Client: A glutamate on a helix of my target, an acyl carrier protein from Micromonospora, sits in the middle of a nanobody's footprint.

The target is: MKEIVRGCMDSPSLDLQPDTDLWAAGITSMQVVRVMIAVEEEFEIELPEEVLTRETFTSVQAITQAVRELVAGESRVIGTSA

The starting nanobody is: QVQLVESGGGLVQAGGSLRLSCAASGFTAIVWRMEWYRQAPGKEREGVARIYSDGHGTRYADSVKGRFTISRDNAKNTVYLQMNSLKPEDTAVYYCNVRTWDPFDYSESYWGQGTQVTVSA

Predicted starting complex, target first:
């Protein structure tokens, strides 16, 4: 996830940590769009509208969590304990 | 005022070609994903083709790969679906879909009215 975000921001010298506030670091709306596209292509997923919020793109950690929940939900269709 | 106007549908014999158009206007948010979907009678709507606004990414349903091509004309703000080697199984209503991003915390999805494509044997 870090490498996708770093590439989309064109900021090779940015000290990008999992909790770095991307909006405070200067991520733009066009760069967020580039991240959305890269995530859909890399993980072969479709991001639902509910995930596409400013809060989701606040940090690498927030983006990673949203993707993990989508992948976990799909892979648990049969494995649900109910 | 957002508008998506589809055109180019019709009746064609198997092996023929059609070109669908989706003219888009009135968008103020960033358009990032444009798609064609189709729905045959008694079936669920399915994705056919996708193009991302960065111009690099396209995806196709396996059933249409090599026969259909999605493209866009930024000067006309129009998305196209070139359909070649059409089969009776391609018969459906085809829908244009556009997804936007607003920097103030929402994404929206917009649909056209649909255009009928009928492929006779």
């Amino acid at each position: 996830m870090k490498e996708i975000v770093r590439g989309c921001m064109d900021s090779p010298s940015l000290d990008l940590q999992p909790d770095t506030d991307l909006w405070a670091a200067g991520i733009t709306s066009m760069q967020v769009v580039r991240v959305m596209i890269a995530v859909e292509e890399e993980f072969e997923i479709e991001l639902p509208e509910e995930v596409l919020t400013r809060e989701t793109f606040t940090s690498v950690q927030a983006i990673t969590q949203a993707v993990r929940e989508l992948v976990a939900g799909e892979s648990r269709v049969i494995g649900t304990s109910a | 005022q957002v508008q998506l106007v589809e055109s180019g549908g019709g009746l064609v014999q198997a092996g023929g070609s059609l070109r669908l158009s989706c003219a888009a206007s009135g968008f103020t948010a960033i358009v990032w994903r444009m798609e064609w979907y189709r729905q045959a009678p008694g079936k669920e709507r399915e994705g056919v083709a996708r193009i991302y606004s960065d111009g690099h990414g396209t995806r196709y349903a396996d059933s249409v790969k090599g026969r259909f091509t999605i493209s866009r004309d930024n000067a006309k703000n129009t998305v196209y679906l070139q359909m070649n080697s059409l089969k009776p199984e391609d018969t459906a209503v085809y829908y244009c879909n556009v997804r936007t991003w607003d920097p103030f915390d929402y994404s929206e999805s917009y649909w056209g009215q649909g255009t009928q494509v009928t492929v006779s044997a």

How do they meet?

Consultant: Numbering sequentially along each chain, that is the target's Glu40, which forms salt bridges with the nanobody's Arg33 and Arg50 and a hydrogen bond with its Tyr52. The nanobody's Trp32 and Trp101 cover a greasy patch including target Val33, Met36 and Leu52. All structures and binding changes here are computed by a model, not measured. Substitutions are always in the nanobody, and each variant is compared with the parent, the best design so far.

Client: Do Asp105 to Tyr and Ser107 to Tyr, in CDR3, make the association less stable?

Consultant: No, predicted stability is about the same, so the parent stays. Position 105 makes no steady contact either way. Tyr107 keeps serine's contact with target Leu52 and reaches Glu49, for no evident gain.

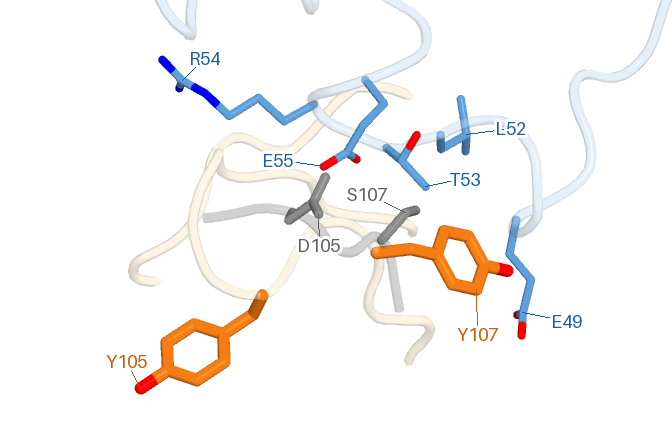
Asp105 to Tyr and Ser107 to Tyr near target Glu49, Leu52 and Arg54, with old side chains gray, new ones orange and target residues blue. Throughout, dashed lines are the polar contacts of just the one model drawn; the text goes by what most predictions agree on, which may be fewer bonds.

Client: How does binding shift, if at all, with Arg99 to Met and Ser109 to Leu in CDR3?

Consultant: It shifts upward in the prediction, and this becomes the parent. Arg99 only grazed the target, whereas Met99 rests against its Glu49 and Leu52, plausibly because an uncharged chain nestles better beside leucine. Leu109, like serine, just brushes Glu49. Either substitution could contribute.

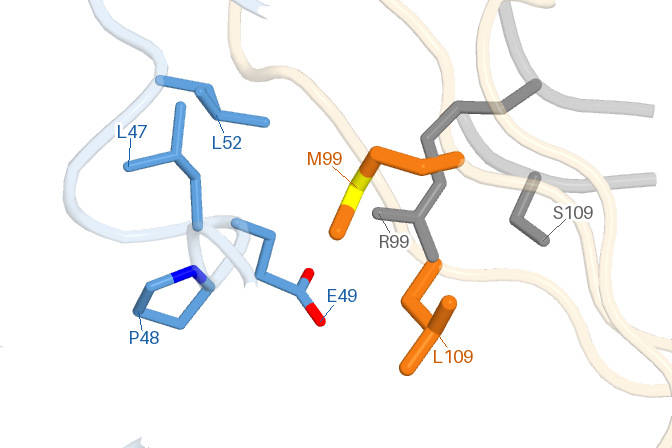
Arg99 to Met and Ser109 to Leu near target Leu47, Glu49 and Leu52.

Client: Is binding lower or higher after Tyr52 to Thr, in CDR2, with Leu109 to Tyr?

Consultant: Much lower, as modelled, with no reliable placement of the nanobody. Tyr52 lay across target Ile37, Glu40 and Glu41, and threonine is probably too short to cover them. The bulkier residue at 109 may also hurt.

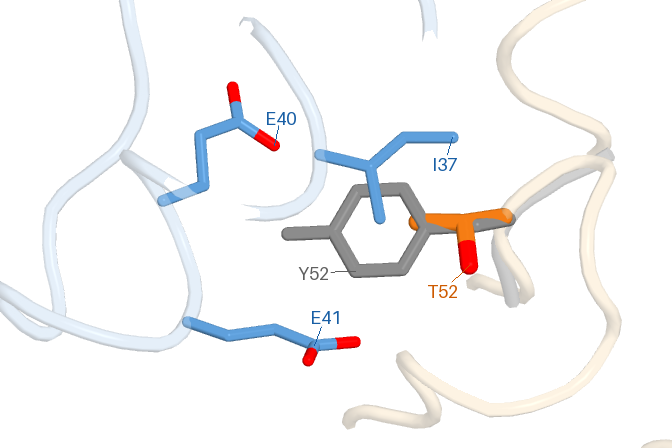
Tyr52 to Thr beside target Ile37, Glu40 and Glu41.

Client: Does Tyr52 to Asn, with Glu108 to His in CDR3, hold the target more firmly?

Consultant: No, far less firmly by prediction, and the arrangement is uncertain. Asparagine can hydrogen bond but lacks tyrosine's broad face. Glu108 only skimmed target Glu49, so I suspect the lost ring.

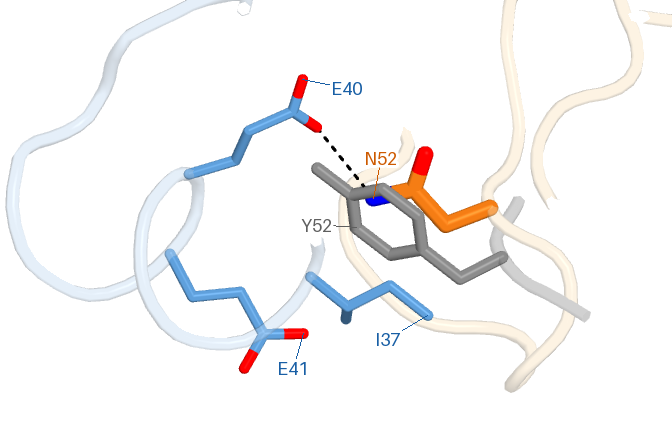
Tyr52 to Asn near target Ile37, Glu40 and Glu41.

Client: Do Thr100 to Phe and Ser107 to Tyr, both in CDR3, destabilize the association?

Consultant: Yes, the computed association is much less stable, with no trustworthy structure. Ser107 hydrogen bonded to the backbone of target Leu52, while Thr100 had no lasting contact. Tyr107 was tolerated earlier, so Phe100 or the combination may disturb the loop.

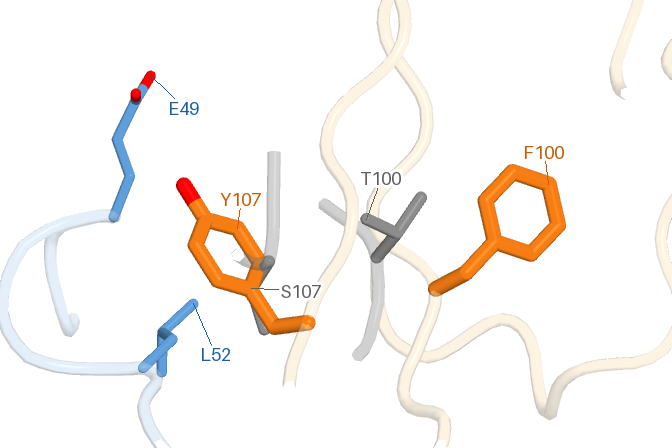
Thr100 to Phe and Ser107 to Tyr, with target Glu49 and Leu52.

Client: Which way does binding move with Tyr52 to Gln and Asp54 to Gln in CDR2?

Consultant: Sharply downward in the model, which cannot settle on a complex. Asp54 scarcely met target Ile37, and flexible, polar glutamine at 52 presumably covers that isoleucine less well than a ring.

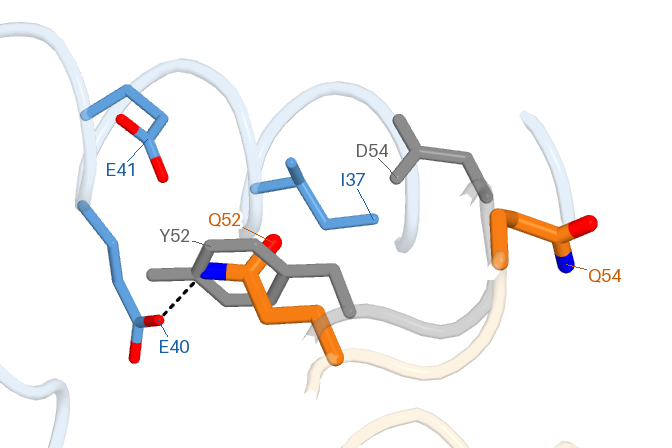
Tyr52 to Gln and Asp54 to Gln by target Ile37, Glu40 and Glu41.

Client: Is binding lower or higher after Ser53 to Arg, in CDR2, and Leu109 to Phe?

Consultant: Lower, by prediction, and the docking is doubtful. Ser53 sat at the fringe of target Val33 and Ile37, and Leu109 at the fringe of Glu49. Both replacements add bulk, but such light contacts explain little.

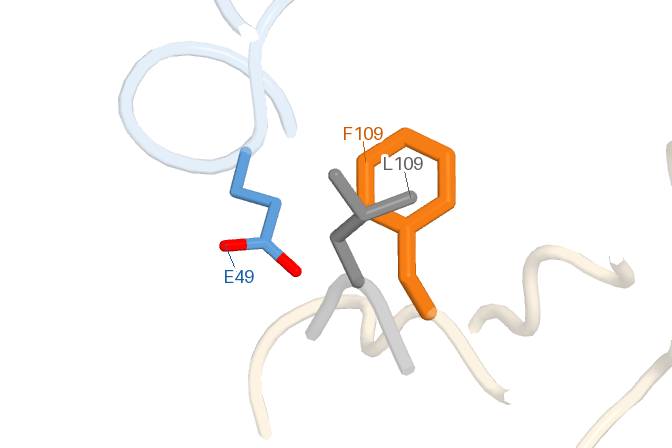
Leu109 to Phe beside target Glu49.

Client: I'm curious whether Tyr52 to Phe, with Pro103 to Asp in CDR3, gives a firmer hold.

Consultant: Yes, the predicted hold is firmer, making this the parent. Phe52 still covers target Ile37, Glu40 and Glu41, so the hydroxyl's bond to Glu40 seems dispensable. Position 103 trades contact with target Trp23 for a hydrogen bond to Ser29. The nanobody's Arg50 loses its salt bridges, while its Thr58 and Arg59 engage the target's C-terminal tail. Neither substitution can take sole credit.

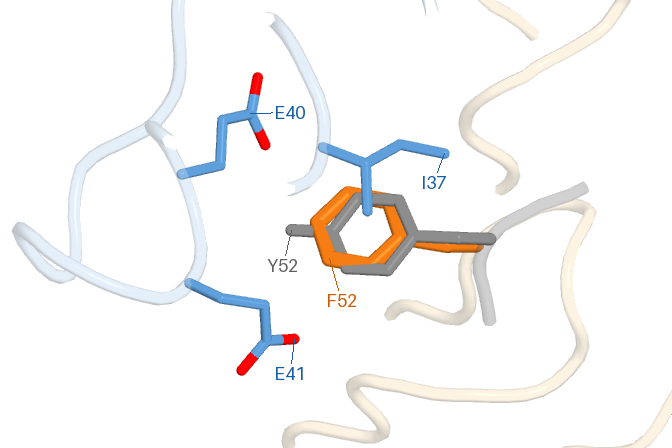
Tyr52 to Phe against target Ile37, Glu40 and Glu41.

Client: Do Phe52 to Arg and Glu108 to Asn make the association less stable?

Consultant: Yes, it is expected to be less stable. Arg52 forms a salt bridge with target Glu40 but leaves Glu41, and some tail contacts go. Position 108 remains peripheral. Matching the charge apparently does not make up for the ring.

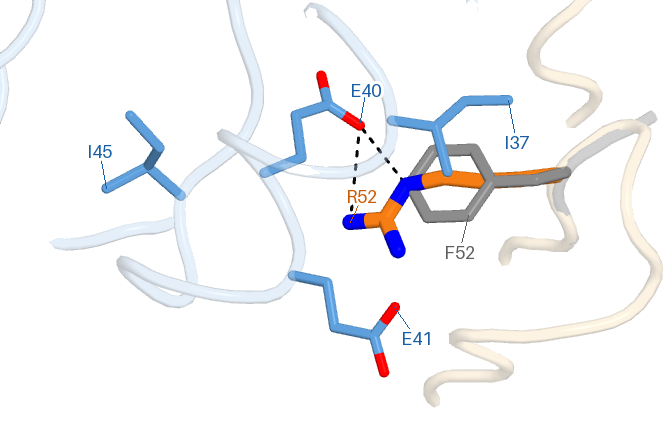
Phe52 to Arg among target Ile37, Glu40, Glu41 and Ile45.

Client: How does binding shift with Phe52 to Leu and Ser107 to Glu?

Consultant: Far downward, as computed, without a dependable binding mode. Leucine offers less surface than phenylalanine. Ser107 bonded to the backbone of target Glu49 and Leu52, and a glutamate there could be repelled by Glu49.

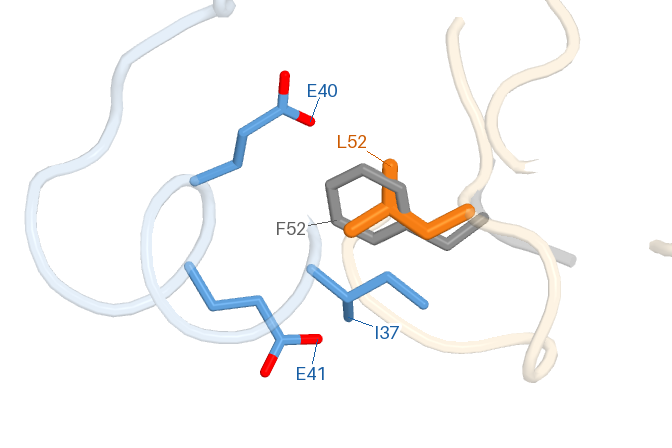
Phe52 to Leu near target Ile37, Glu40 and Glu41.

Client: Is binding lower or higher after Ile30 to Lys, in CDR1, and Phe52 to Val?

Consultant: Predicted binding is much lower, and the complex is unresolved. Ile30 leaned on target Ser29, Met30 and Val33, a largely nonpolar spot that probably suits lysine poorly. Valine also shortens the reach at 52.

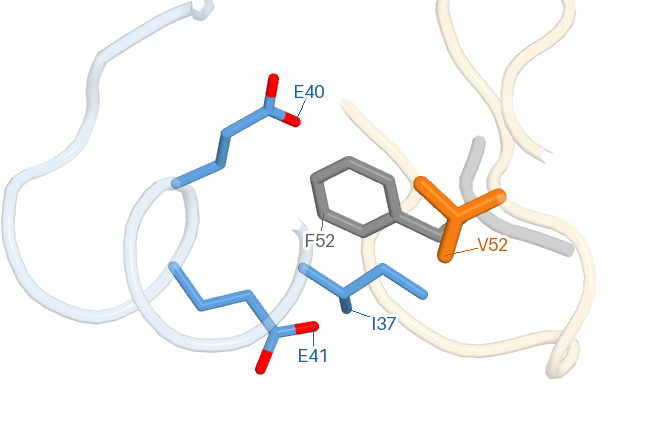
Phe52 to Val by target Ile37, Glu40 and Glu41.

Client: Would Phe52 to Ile with Asp105 to Thr bind the target more firmly?

Consultant: No, less firmly in the model. Ile52 keeps only target Ile37, losing both glutamates. In this parent Asp105 lies against target Trp23 and forms a salt bridge with Arg54; neutral threonine keeps neither. Both losses may count.

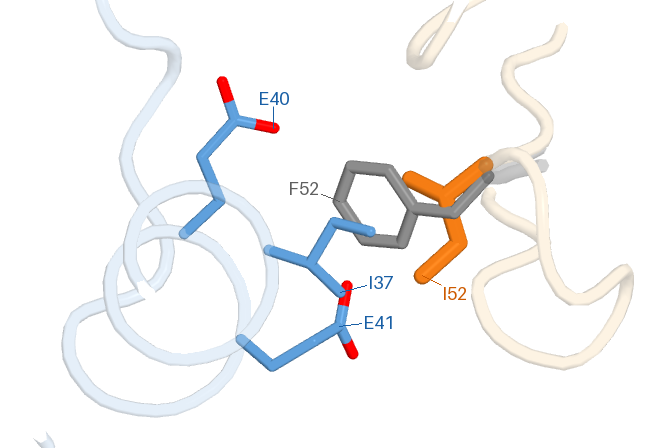
Phe52 to Ile alongside target Ile37, Glu40 and Glu41.

Client: Do Asp103 to Asn and Ser107 to Ile destabilize the association?

Consultant: Yes, greatly, according to the prediction, which gives no credible placement. Asparagine could in principle keep aspartate's bond to target Ser29. Branched isoleucine may crowd the close approach Ser107 made to the target's backbone.

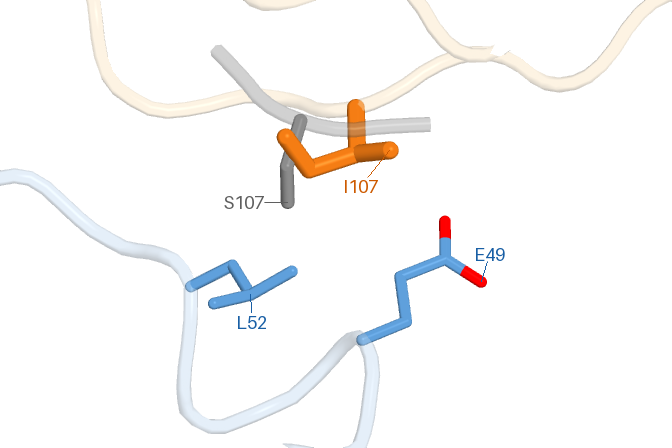
Ser107 to Ile near target Glu49 and Leu52.

Client: What happens to binding with Phe52 to Leu and Leu109 to Tyr?

Consultant: It falls steeply in the model. Leu52 touches the same target residues as the ring did, but Tyr109 loses the backbone hydrogen bond Leu109 makes to target Glu49 in this parent. Some tail contacts go too, so leucine may not be the main cause.

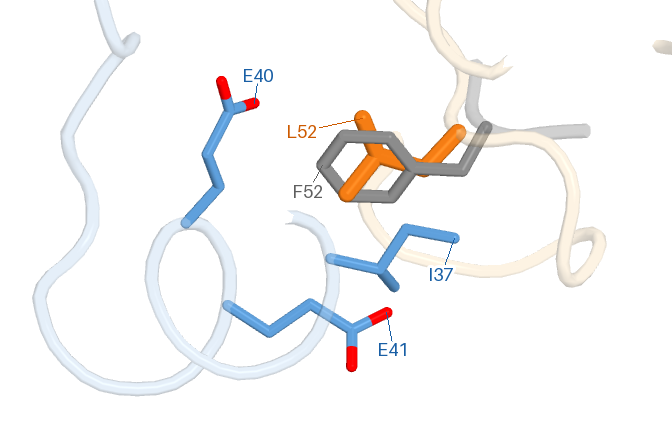
Phe52 to Leu against target Ile37, Glu40 and Glu41.

Client: Is binding lower or higher after Arg50 to Trp, in CDR2, and Leu109 to Phe?

Consultant: Far lower, as predicted, with the nanobody's position unclear. Arg50 only skirted target Glu40, Glu46 and Ile78, but tryptophan removes a positive charge near those acids and adds rigid bulk. Phe109 might also upset the bond to Glu49.

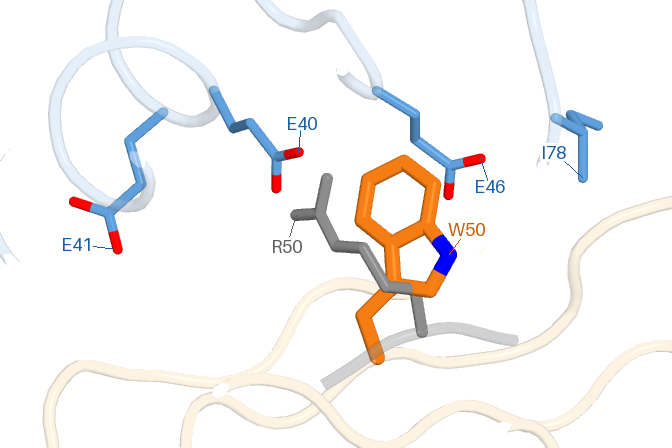
Arg50 to Trp near target Glu40, Glu46 and Ile78.

Client: Do Asp105 to Glu and Leu109 to Phe leave the target more firmly bound?

Consultant: No, the computed hold is much weaker, and no convincing complex emerges. Glutamate keeps the charge, though its extra length may fit poorly by target Trp23 and Arg54. An aromatic at 109 again accompanies a loss.

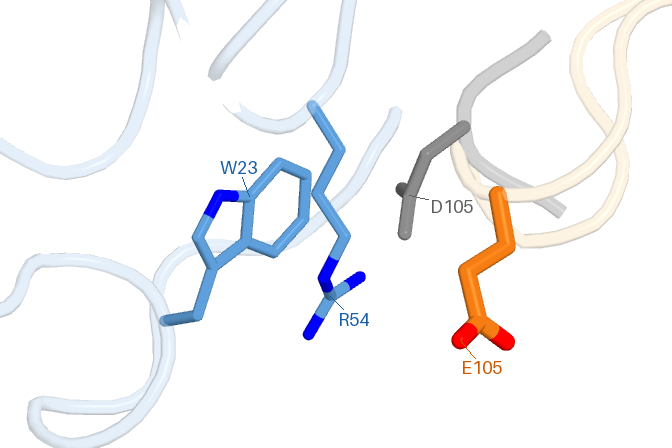
Asp105 to Glu beside target Trp23 and Arg54.

Client: Do Trp101 to Asn and Glu108 to Arg, in CDR3, make the association less stable?

Consultant: No, modelled stability is about the same, and the parent stays. Trp101 spread across target Trp23, Val32, Val33, Met36 and their neighbours, while Asn101 meets only Val33. Position 108 stays marginal. The nanobody's Asp105 gains bonds to target Ser29 and Arg54, which may compensate, but the contacts don't fully explain this.

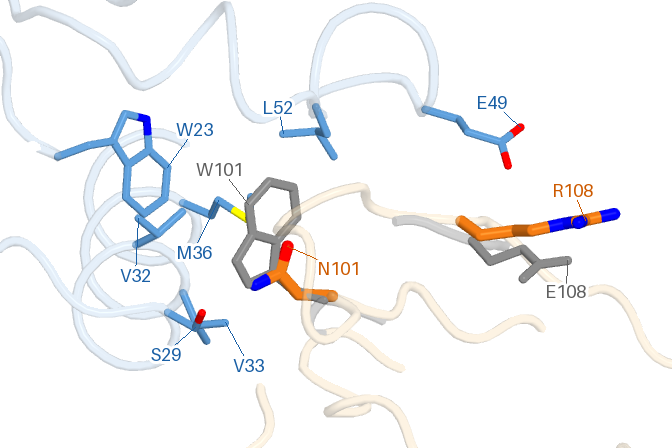
Trp101 to Asn and Glu108 to Arg, with target Trp23, Val33, Met36 and Glu49.

Client: How does binding shift with Asp54 to Ile and, in CDR3, Asp102 to Asn?

Consultant: Upward, by prediction, and this becomes the parent. Ile54 settles against target Ile37, which aspartate hardly reached, while position 102 loses its faint touch on Ser29. The nanobody's Asp103 lets go of Ser29, and its Lys65 bonds to the tail. A nonpolar partner for Ile37 plausibly helps, as might shedding negative charge near an acidic target.

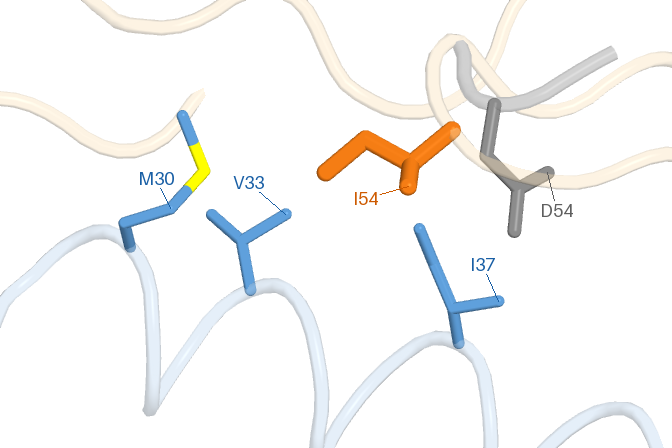
Asp54 to Ile near target Met30, Val33 and Ile37.

Client: Is binding lower or higher after Phe52 to Val and Trp101 to Met?

Consultant: Much lower in the prediction, with no secure placement. Both rings go, one from target Ile37 and the other from the patch around Met36. Since Asn101 was tolerated earlier, Val52 is the likelier cause, though that is unproven.

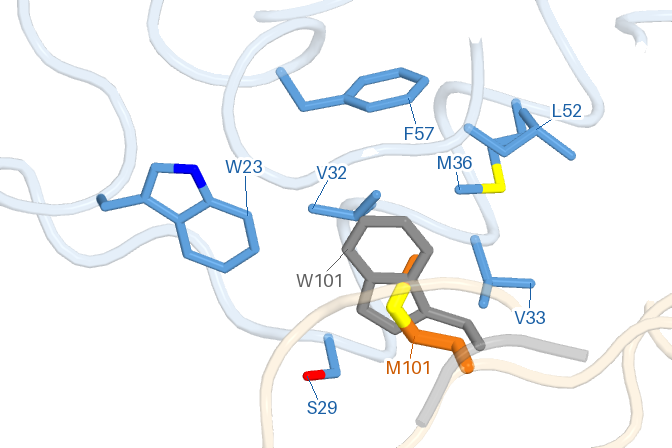
Trp101 to Met by target Trp23, Val33, Met36 and Phe57.

Client: Which design comes out best?

Consultant: The one carrying Arg99 to Met, Ser109 to Leu, Tyr52 to Phe, Pro103 to Asp, Asp54 to Ile and Asp102 to Asn. It is predicted to bind far better than the start, with a confidently modelled interface.

Its sequence is: QVQLVESGGGLVQAGGSLRLSCAASGFTAIVWRMEWYRQAPGKEREGVARIFSIGHGTRYADSVKGRFTISRDNAKNTVYLQMNSLKPEDTAVYYCNVMTWNDFDYSELYWGQGTQVTVSA

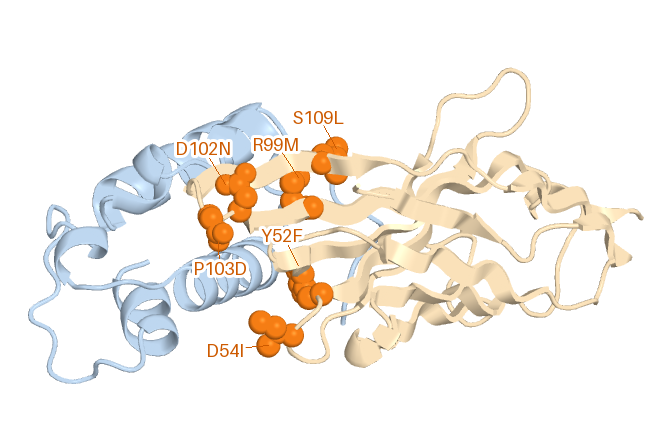
The whole final complex, with the target pale blue, the nanobody pale orange and side chains that differ from the start as orange spheres.

Client: So what does this target want from a binder?

Consultant: The predictions favor an aromatic ring at nanobody position 52, over target Ile37, Glu40 and Glu41, with nonpolar Ile54 alongside. Ile30, Trp32, Met99 and Trp101 cover the greasy surface around target Val33, Met36 and Leu52, although Trp101 was replaceable in one variant. Around it, the nanobody's Arg33 pairs with target Glu40, Arg59 with Glu44 and the tail, and Asp105 with Arg54. Small Ser107 and nonaromatic Leu109 hydrogen bond through their backbones to target Leu52 and Glu49.

The predictions argue against nonaromatic residues at 52, aromatics at 109, and glutamate or isoleucine at 107. Every substitution came paired with another, so these preferences remain inferences.